Student: The target is an Lcl C-terminal domain-containing protein from Gammaproteobacteria: MKAGAGHAGFDFTKLDASGDDLPASATSWNCVRDNVTGLVWEVKTDDGGLHDKDNLYTWYSTDSSNNAGDAGTENGGANTQAFVDSVNAAGWCGANDWRLPSRRELRSIANLSRNNPAIDADYFPNTRNSYYWSSSPHAVFSNQAWGIDFGAGGDFGDYKSADYSVRLVRGGL

The starting nanobody, numbered sequentially along its chain, is: QVQLQESGGGLVQAGGSLRLSCAASGSISDIKFVTWYRQAPGKQREWVATMYRNGSTLYASSVEGRFTLSRDNAKNTVYLQMNSLKPEDTAVYYCNLFRGSTNYWGQGTQVTVSS

Co-folded model of the target and the binder:
Amino acid sequence: MKAGAGHAGFDFTKLDASGDDLPASATSWNCVRDNVTGLVWEVKTDDGGLHDKDNLYTWYSTDSSNNAGDAGTENGGANTQAFVDSVNAAGWCGANDWRLPSRRELRSIANLSRNNPAIDADYFPNTRNSYYWSSSPHAVFSNQAWGIDFGAGGDFGDYKSADYSVRLVRGGL
Amino acid sequence: QVQLQESGGGLVQAGGSLRLSCAASGSISDIKFVTWYRQAPGKQREWVATMYRNGSTLYASSVEGRFTLSRDNAKNTVYLQMNSLKPEDTAVYYCNLFRGSTNYWGQGTQVTVSS
């Protein structure tokens, strides 16, 4: 029996709004568990709500141990920290320990056999063909942070004041 | 350029109600977020509630069940209905409207809840 399904050696399981497993044939799901890494990923929507793919965020973190000395750009409530807080307040997929993924974690779901976007769209619908923030501040340019370009699947660094997509993760630490 | 004006603040006794308004100078039908914040003297700004483009809402635990967001697109206005007010709700309330890639702030409206 499969643990899940996916392309290019990936092994994913669809999860419902309570975090319970769904069959691979499900046409609606809210999160994805990566059965290889144990990570659980947020699934983006196109519904105008909290998880909408077109909600973009500046990089912001008040955690001085993890912001390289520069908290970044708050942009009202349209920032990475506020988004994490909102998803946790909603109890999404039955959990409240969501966080911004590291560069390495984001890279782990990049599918370089694909492009536009470079991800398994059968599990990660509504993935923008664009940049996604990671939790990693830039060690040298304190006003910058790192992310992953899901257009081609590579890393990028940019000013924390730029607004980009965010996909949250939990687990796997 | 969008301008925002909060109104509806004032002095009210504990247990009372107020309705705050955040009126925009342009259409609000395509906003991404509308967020209410509040700030008491000497404290950090606190998130209160958010309404998303599709009308769904999320509330801080300190106000959930007592505060309700709504909007009137014809009047380009978002409302925060505040019931069962407590002295701890005393603050300047700000609305923040995020549309496109730009956020807009109002000037704030004072809410004072007396015991």

Tutor: Every structure and change in binding we discuss is computed, not measured.

Student: I'm tempted to drop leucine in place of the binder's Tyr52 from the panel. Would I miss a better binder?

Tutor: No, drop it; predicted binding declines sharply. Tyr52, in CDR2, rests against the target's loop residues Gly49 and Leu50. With leucine there is no reliable bound arrangement, so hydrophobicity alone seems insufficient.

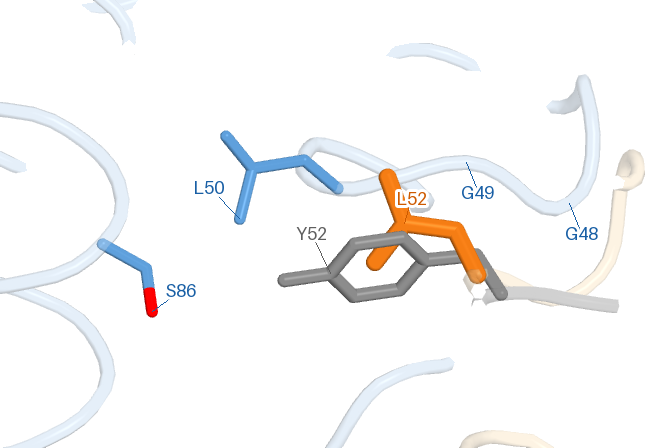
Leucine (orange) replacing Tyr52 (gray), overlaid on the earlier pose near target Gly49 and Leu50 (blue). Here and below, any dashes link polar atoms that lie close in one sampled model; the text goes by what most predictions agree on, which may be fewer bonds.

Student: Does methionine in place of Tyr52 weaken the interaction?

Tutor: Yes, the predicted interaction is far weaker, and the binder's placement is again uncertain. Methionine is long and flexible, but probably cannot imitate a flat ring lying against the target's Gly49 and Leu50.

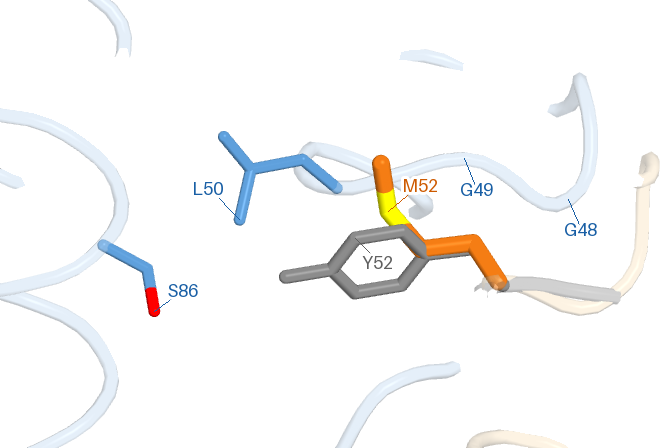
Methionine replacing Tyr52, overlaid on the earlier pose near target Gly49 and Leu50.

Student: Does the design with serine in place of Asn96 outperform the starting one?

Tutor: No, it is predicted to underperform. Asn96, at the base of CDR3, only grazes the target's Gly76 and Gly77. The shorter serine makes no lasting contact, and the binder's Asn103 also loses its hydrogen bond to target Asn75. Asn96 may help hold its neighbors in position.

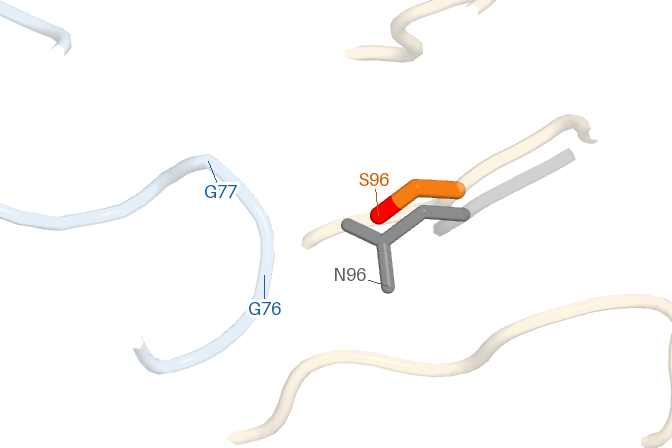
Serine replacing Asn96, with target Gly76 and Gly77.

Student: Would I miss a better binder by dropping serine in place of Tyr52?

Tutor: No, expected binding falls steeply, with no dependable docking. Serine keeps a hydroxyl but presumably lacks the reach and surface to cover the target's Gly49 and Leu50.

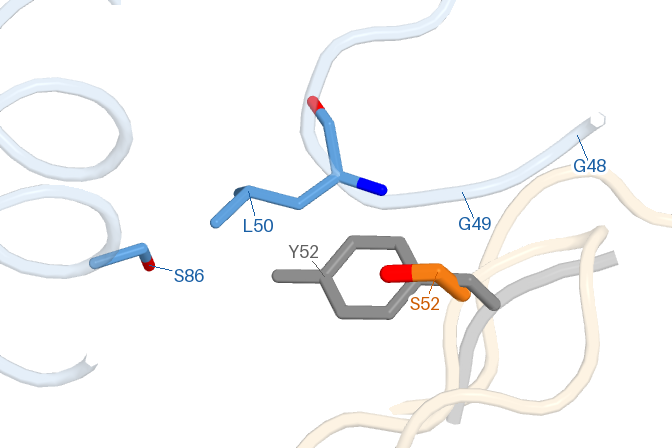
Serine replacing Tyr52, overlaid on the earlier pose near target Gly49 and Leu50.

Student: Does valine in place of Tyr52 loosen the interaction?

Tutor: Yes, greatly, in the prediction. The complex again fails to settle. Glycine leaves the target's backbone exposed, and a short, branched side chain is probably a poor substitute for a ring over Gly49.

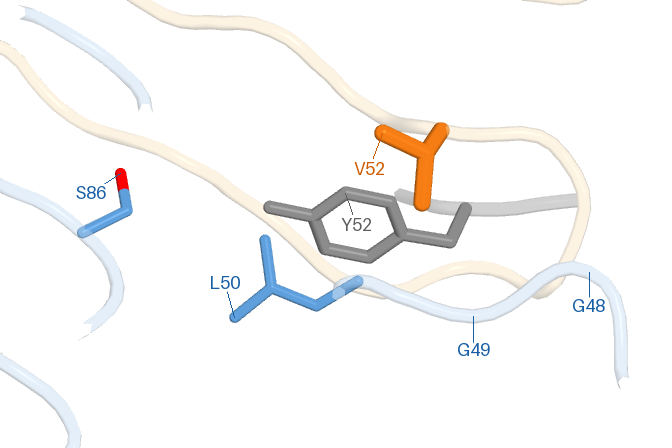
Valine replacing Tyr52, with target Gly49 and Leu50.

Student: Does isoleucine in place of Leu58 outperform the starting design?

Tutor: No, its computed binding is worse. Leu58, in CDR2, lies against Ser86, Ala89 and Ala90 on a target helix, while isoleucine touches only Ser86. The two are the same size, so branching nearer the backbone likely costs the reach to those alanines.

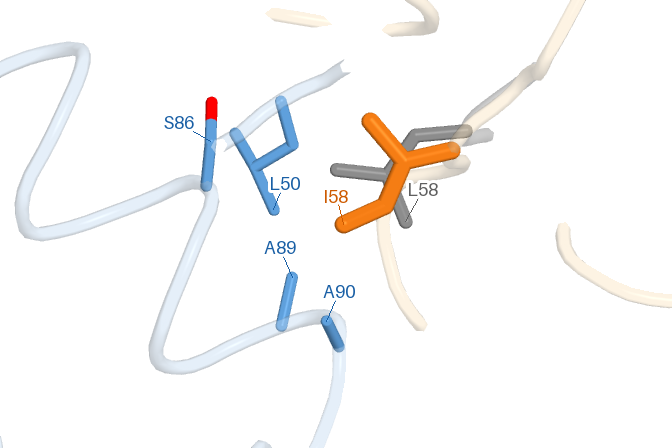
Isoleucine replacing Leu58, with target Ser86, Ala89 and Ala90.

Student: Can I drop leucine in place of Asn54 without missing anything?

Tutor: Yes, drop it; predicted binding declines a great deal. Asn54, in CDR2, nestles against the target's Asp47 and Gly48. It hydrogen-bonds to the Asp47 backbone, while its own backbone bonds to that of Gly48. Leucine is similar in size but has no amide, which may be why no convincing complex forms.

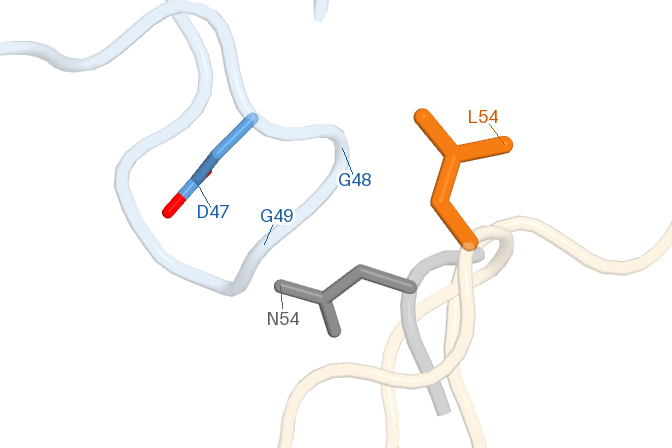
Leucine replacing Asn54, with target Asp47 and Gly48.

Student: Does glycine in place of Phe33 weaken the interaction?

Tutor: Yes, by a wide predicted margin. Phe33, in CDR1, leans on target Ala78. Glycine loses that contact, and the binder's Lys32 loses its hydrogen bond to the backbone of target Asp54. Binder Tyr37 gains contact with target Gly76, and binder Ser101 with target Asp163, but these apparently cannot compensate.

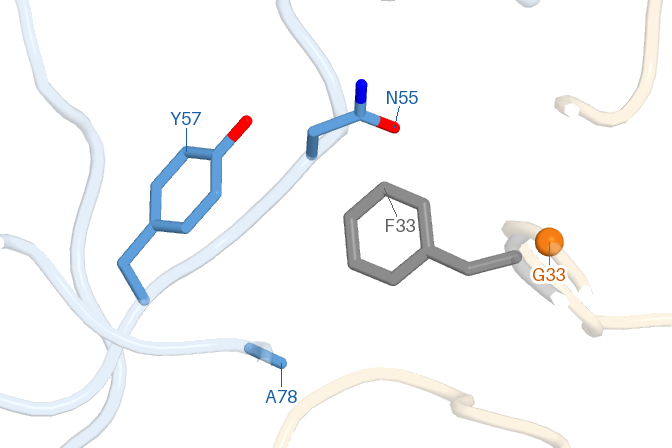
Glycine replacing Phe33, with target Asn55, Tyr57 and Ala78.

Student: Does phenylalanine in place of Asn54 beat the starting design?

Tutor: No, it is expected to do far worse, and has no trustworthy pose. A bulky ring cannot supply the side-chain hydrogen bond to the target's Asp47 backbone, and may crowd that loop.

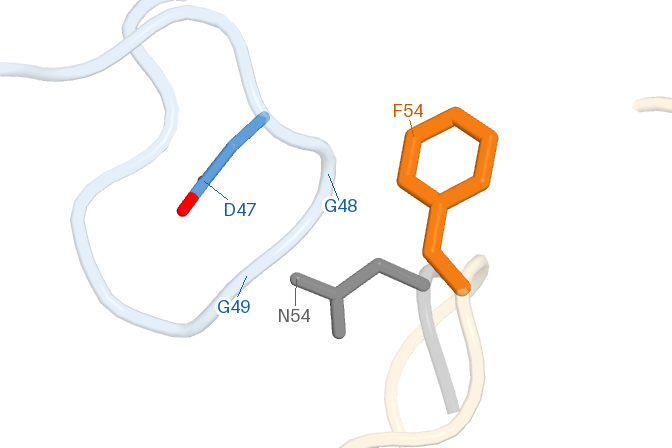
Phenylalanine replacing Asn54, overlaid on the earlier pose near target Asp47 and Gly48.

Student: I'm inclined to drop valine in place of Phe33. Would that be a loss?

Tutor: No, modelled binding drops heavily. Where phenylalanine meets target Ala78, valine leaves the whole arrangement in doubt. Together with glycine, this suggests the position needs a large side chain.

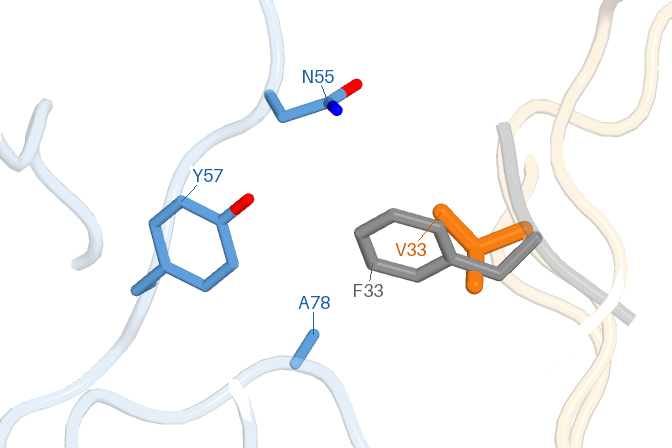
Valine replacing Phe33, with target Asn55, Tyr57 and Ala78.

Student: Does histidine in place of Asn96 weaken the interaction?

Tutor: Yes, the predicted interaction weakens. Histidine presses against target Gly76, whereas asparagine only brushes Gly76 and Gly77. The contacts don't explain the loss, but both a smaller and a larger replacement fare worse here.

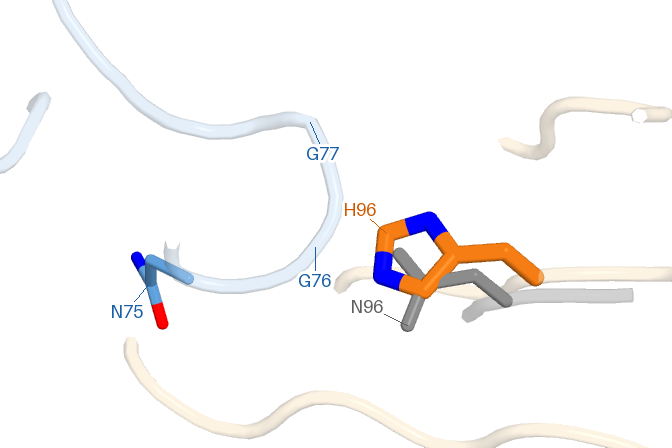
Histidine replacing Asn96, with target Gly76 and Gly77.

Student: Does arginine in place of Ser101 outperform the starting design?

Tutor: Yes, it is predicted to bind better. Ser101, in CDR3, hardly reaches the target's Asp163. Arginine forms a salt bridge with it, probably because its length brings a positive charge up to the carboxylate. This becomes the working design.

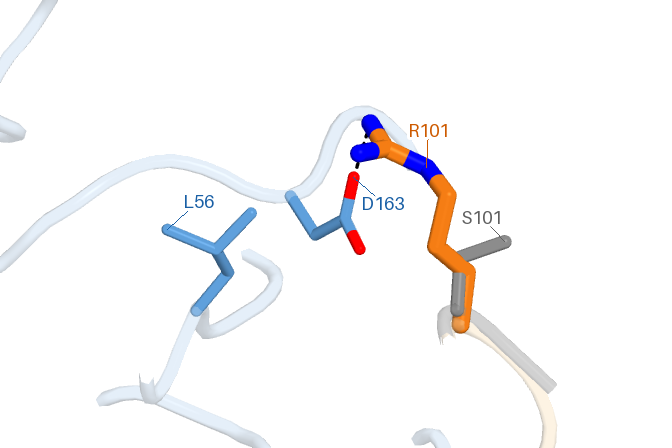
Arginine replacing Ser101, with target Leu56 and Asp163.

Student: Would dropping arginine in place of Asn103 mean missing a better binder?

Tutor: No, predicted binding falls far below the working design's. Asn103, also in CDR3, hydrogen-bonds to target Asn75, and with arginine the binder finds no assured position. A long, charged side chain seems ill suited to this close, neutral pairing.

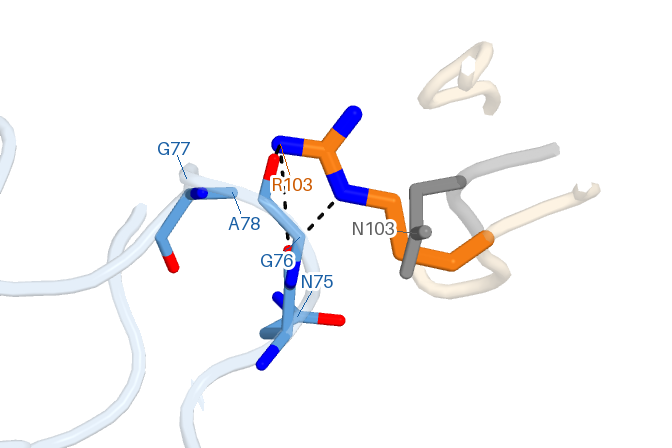
Arginine replacing Asn103, with target Asn75, Gly76 and Gly77.

Student: Does histidine in place of Asn54 weaken the working design's interaction?

Tutor: Yes, severely, as modelled, and the pose is unreliable. Histidine can form hydrogen bonds, so polarity alone seems not to be enough. Asparagine's compact shape probably matters too beside the target's Asp47 and Gly48.

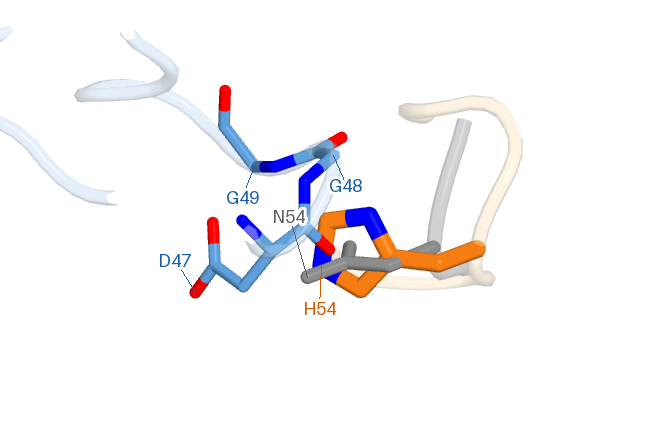
Histidine replacing Asn54, overlaid on the earlier pose near target Asp47 and Gly48.

Student: Does tryptophan in place of Tyr52 outperform the working design?

Tutor: Yes, its computed binding is better. It touches the same target residues, Gly49 and Leu50, so no new partner explains the gain. Its broader double ring plausibly covers them more fully. The working design now carries Trp52 and Arg101.

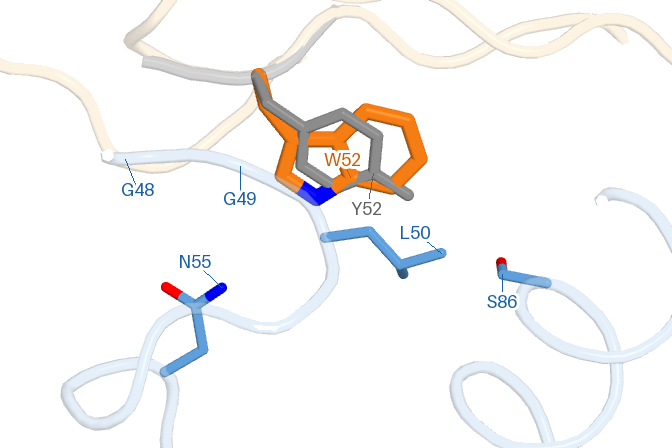
Tryptophan replacing Tyr52, with target Gly49, Leu50 and Asn55.

Student: I'm tempted to drop phenylalanine in place of Trp52. Would I miss something better?

Tutor: No, drop it; expected binding declines sharply. Phenylalanine still meets target Gly49 and Leu50. The binder's Phe33 trades target Gly77 for Asn55, and binder Asn103 gains a hydrogen bond to the Asn75 backbone. These shifts hardly explain so large a loss. Perhaps ring size matters, or the polar group that both tyrosine and tryptophan carry.

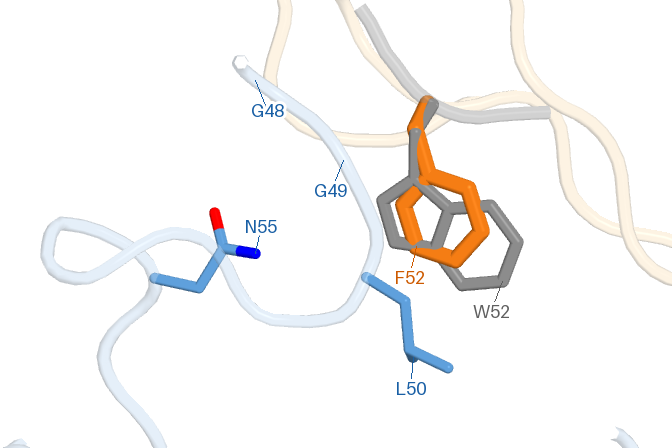
Phenylalanine replacing Trp52, with target Gly49, Leu50 and Asn55.

Student: With Trp52 present, does histidine in place of Asn54 weaken the interaction?

Tutor: Yes, it is again predicted to be far weaker. Asparagine's hold on the target's Asp47 and Gly48 gives way to an uncertain pose, so the nearby tryptophan does not seem to make it dispensable.

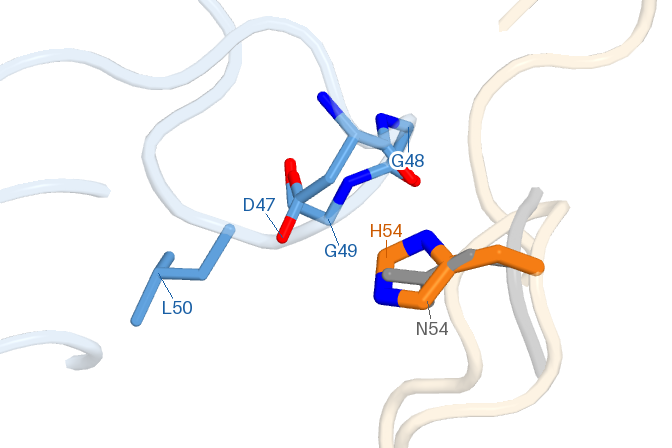
Histidine replacing Asn54, overlaid on the earlier pose near target Asp47, Gly48 and Leu50.

Student: Does valine in place of Phe98 outperform the working design?

Tutor: Yes, it outperforms in the prediction, and we keep it. At this CDR3 position, both side chains touch target Ala78. With valine, binder Asn96 settles against target Gly76 and hydrogen-bonds to the Gly77 backbone, while binder Asn103 adds a bond to the Asn75 backbone. Less bulk may let CDR3 sit closer to that loop.

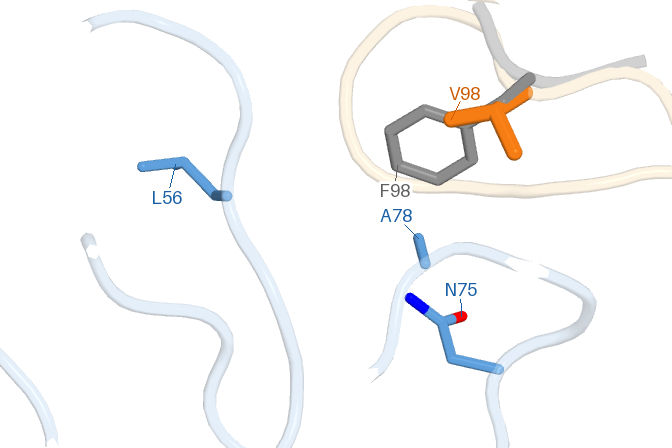
Valine replacing Phe98, with target Leu56, Asn75 and Ala78.

Student: Which design is best overall?

Tutor: The one combining three mutations, to Trp52, Val98 and Arg101. It is predicted to bind far better than the start, with a confidently modelled interface: QVQLQESGGGLVQAGGSLRLSCAASGSISDIKFVTWYRQAPGKQREWVATMWRNGSTLYASSVEGRFTLSRDNAKNTVYLQMNSLKPEDTAVYYCNLVRGRTNYWGQGTQVTVSS

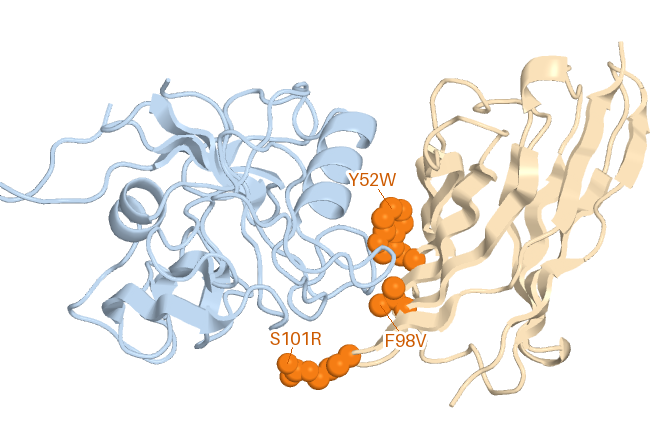
The final complex, with the target pale blue, the binder pale orange and the changed side chains as orange spheres.

Student: What does this target want from a binder?

Tutor: The predictions favor close fits to its glycine-rich loops. In CDR2, that means a broad aromatic at 52, preferably tryptophan, over target Gly49 and Leu50, and asparagine at 54 bonding to the Asp47 backbone. Leucine at 58 spans the neighboring helix.

Around the target's Asn75 to Ala78, they favor a large Phe33, a compact Val98, and asparagines at 96 and 103 for hydrogen bonds. Arginine at 101 pairs with target Asp163. The binder's Lys32, Arg45, Trp47, Arg53 and Trp105 also make contact, but were not varied.

The predictions argue against nonaromatic residues or phenylalanine at 52, small residues at 33, isoleucine at 58, and replacing any of the three asparagines. Each position has its own preference: valine for phenylalanine helps predicted binding at 98 but badly hurts it at 33, although both touch target Ala78.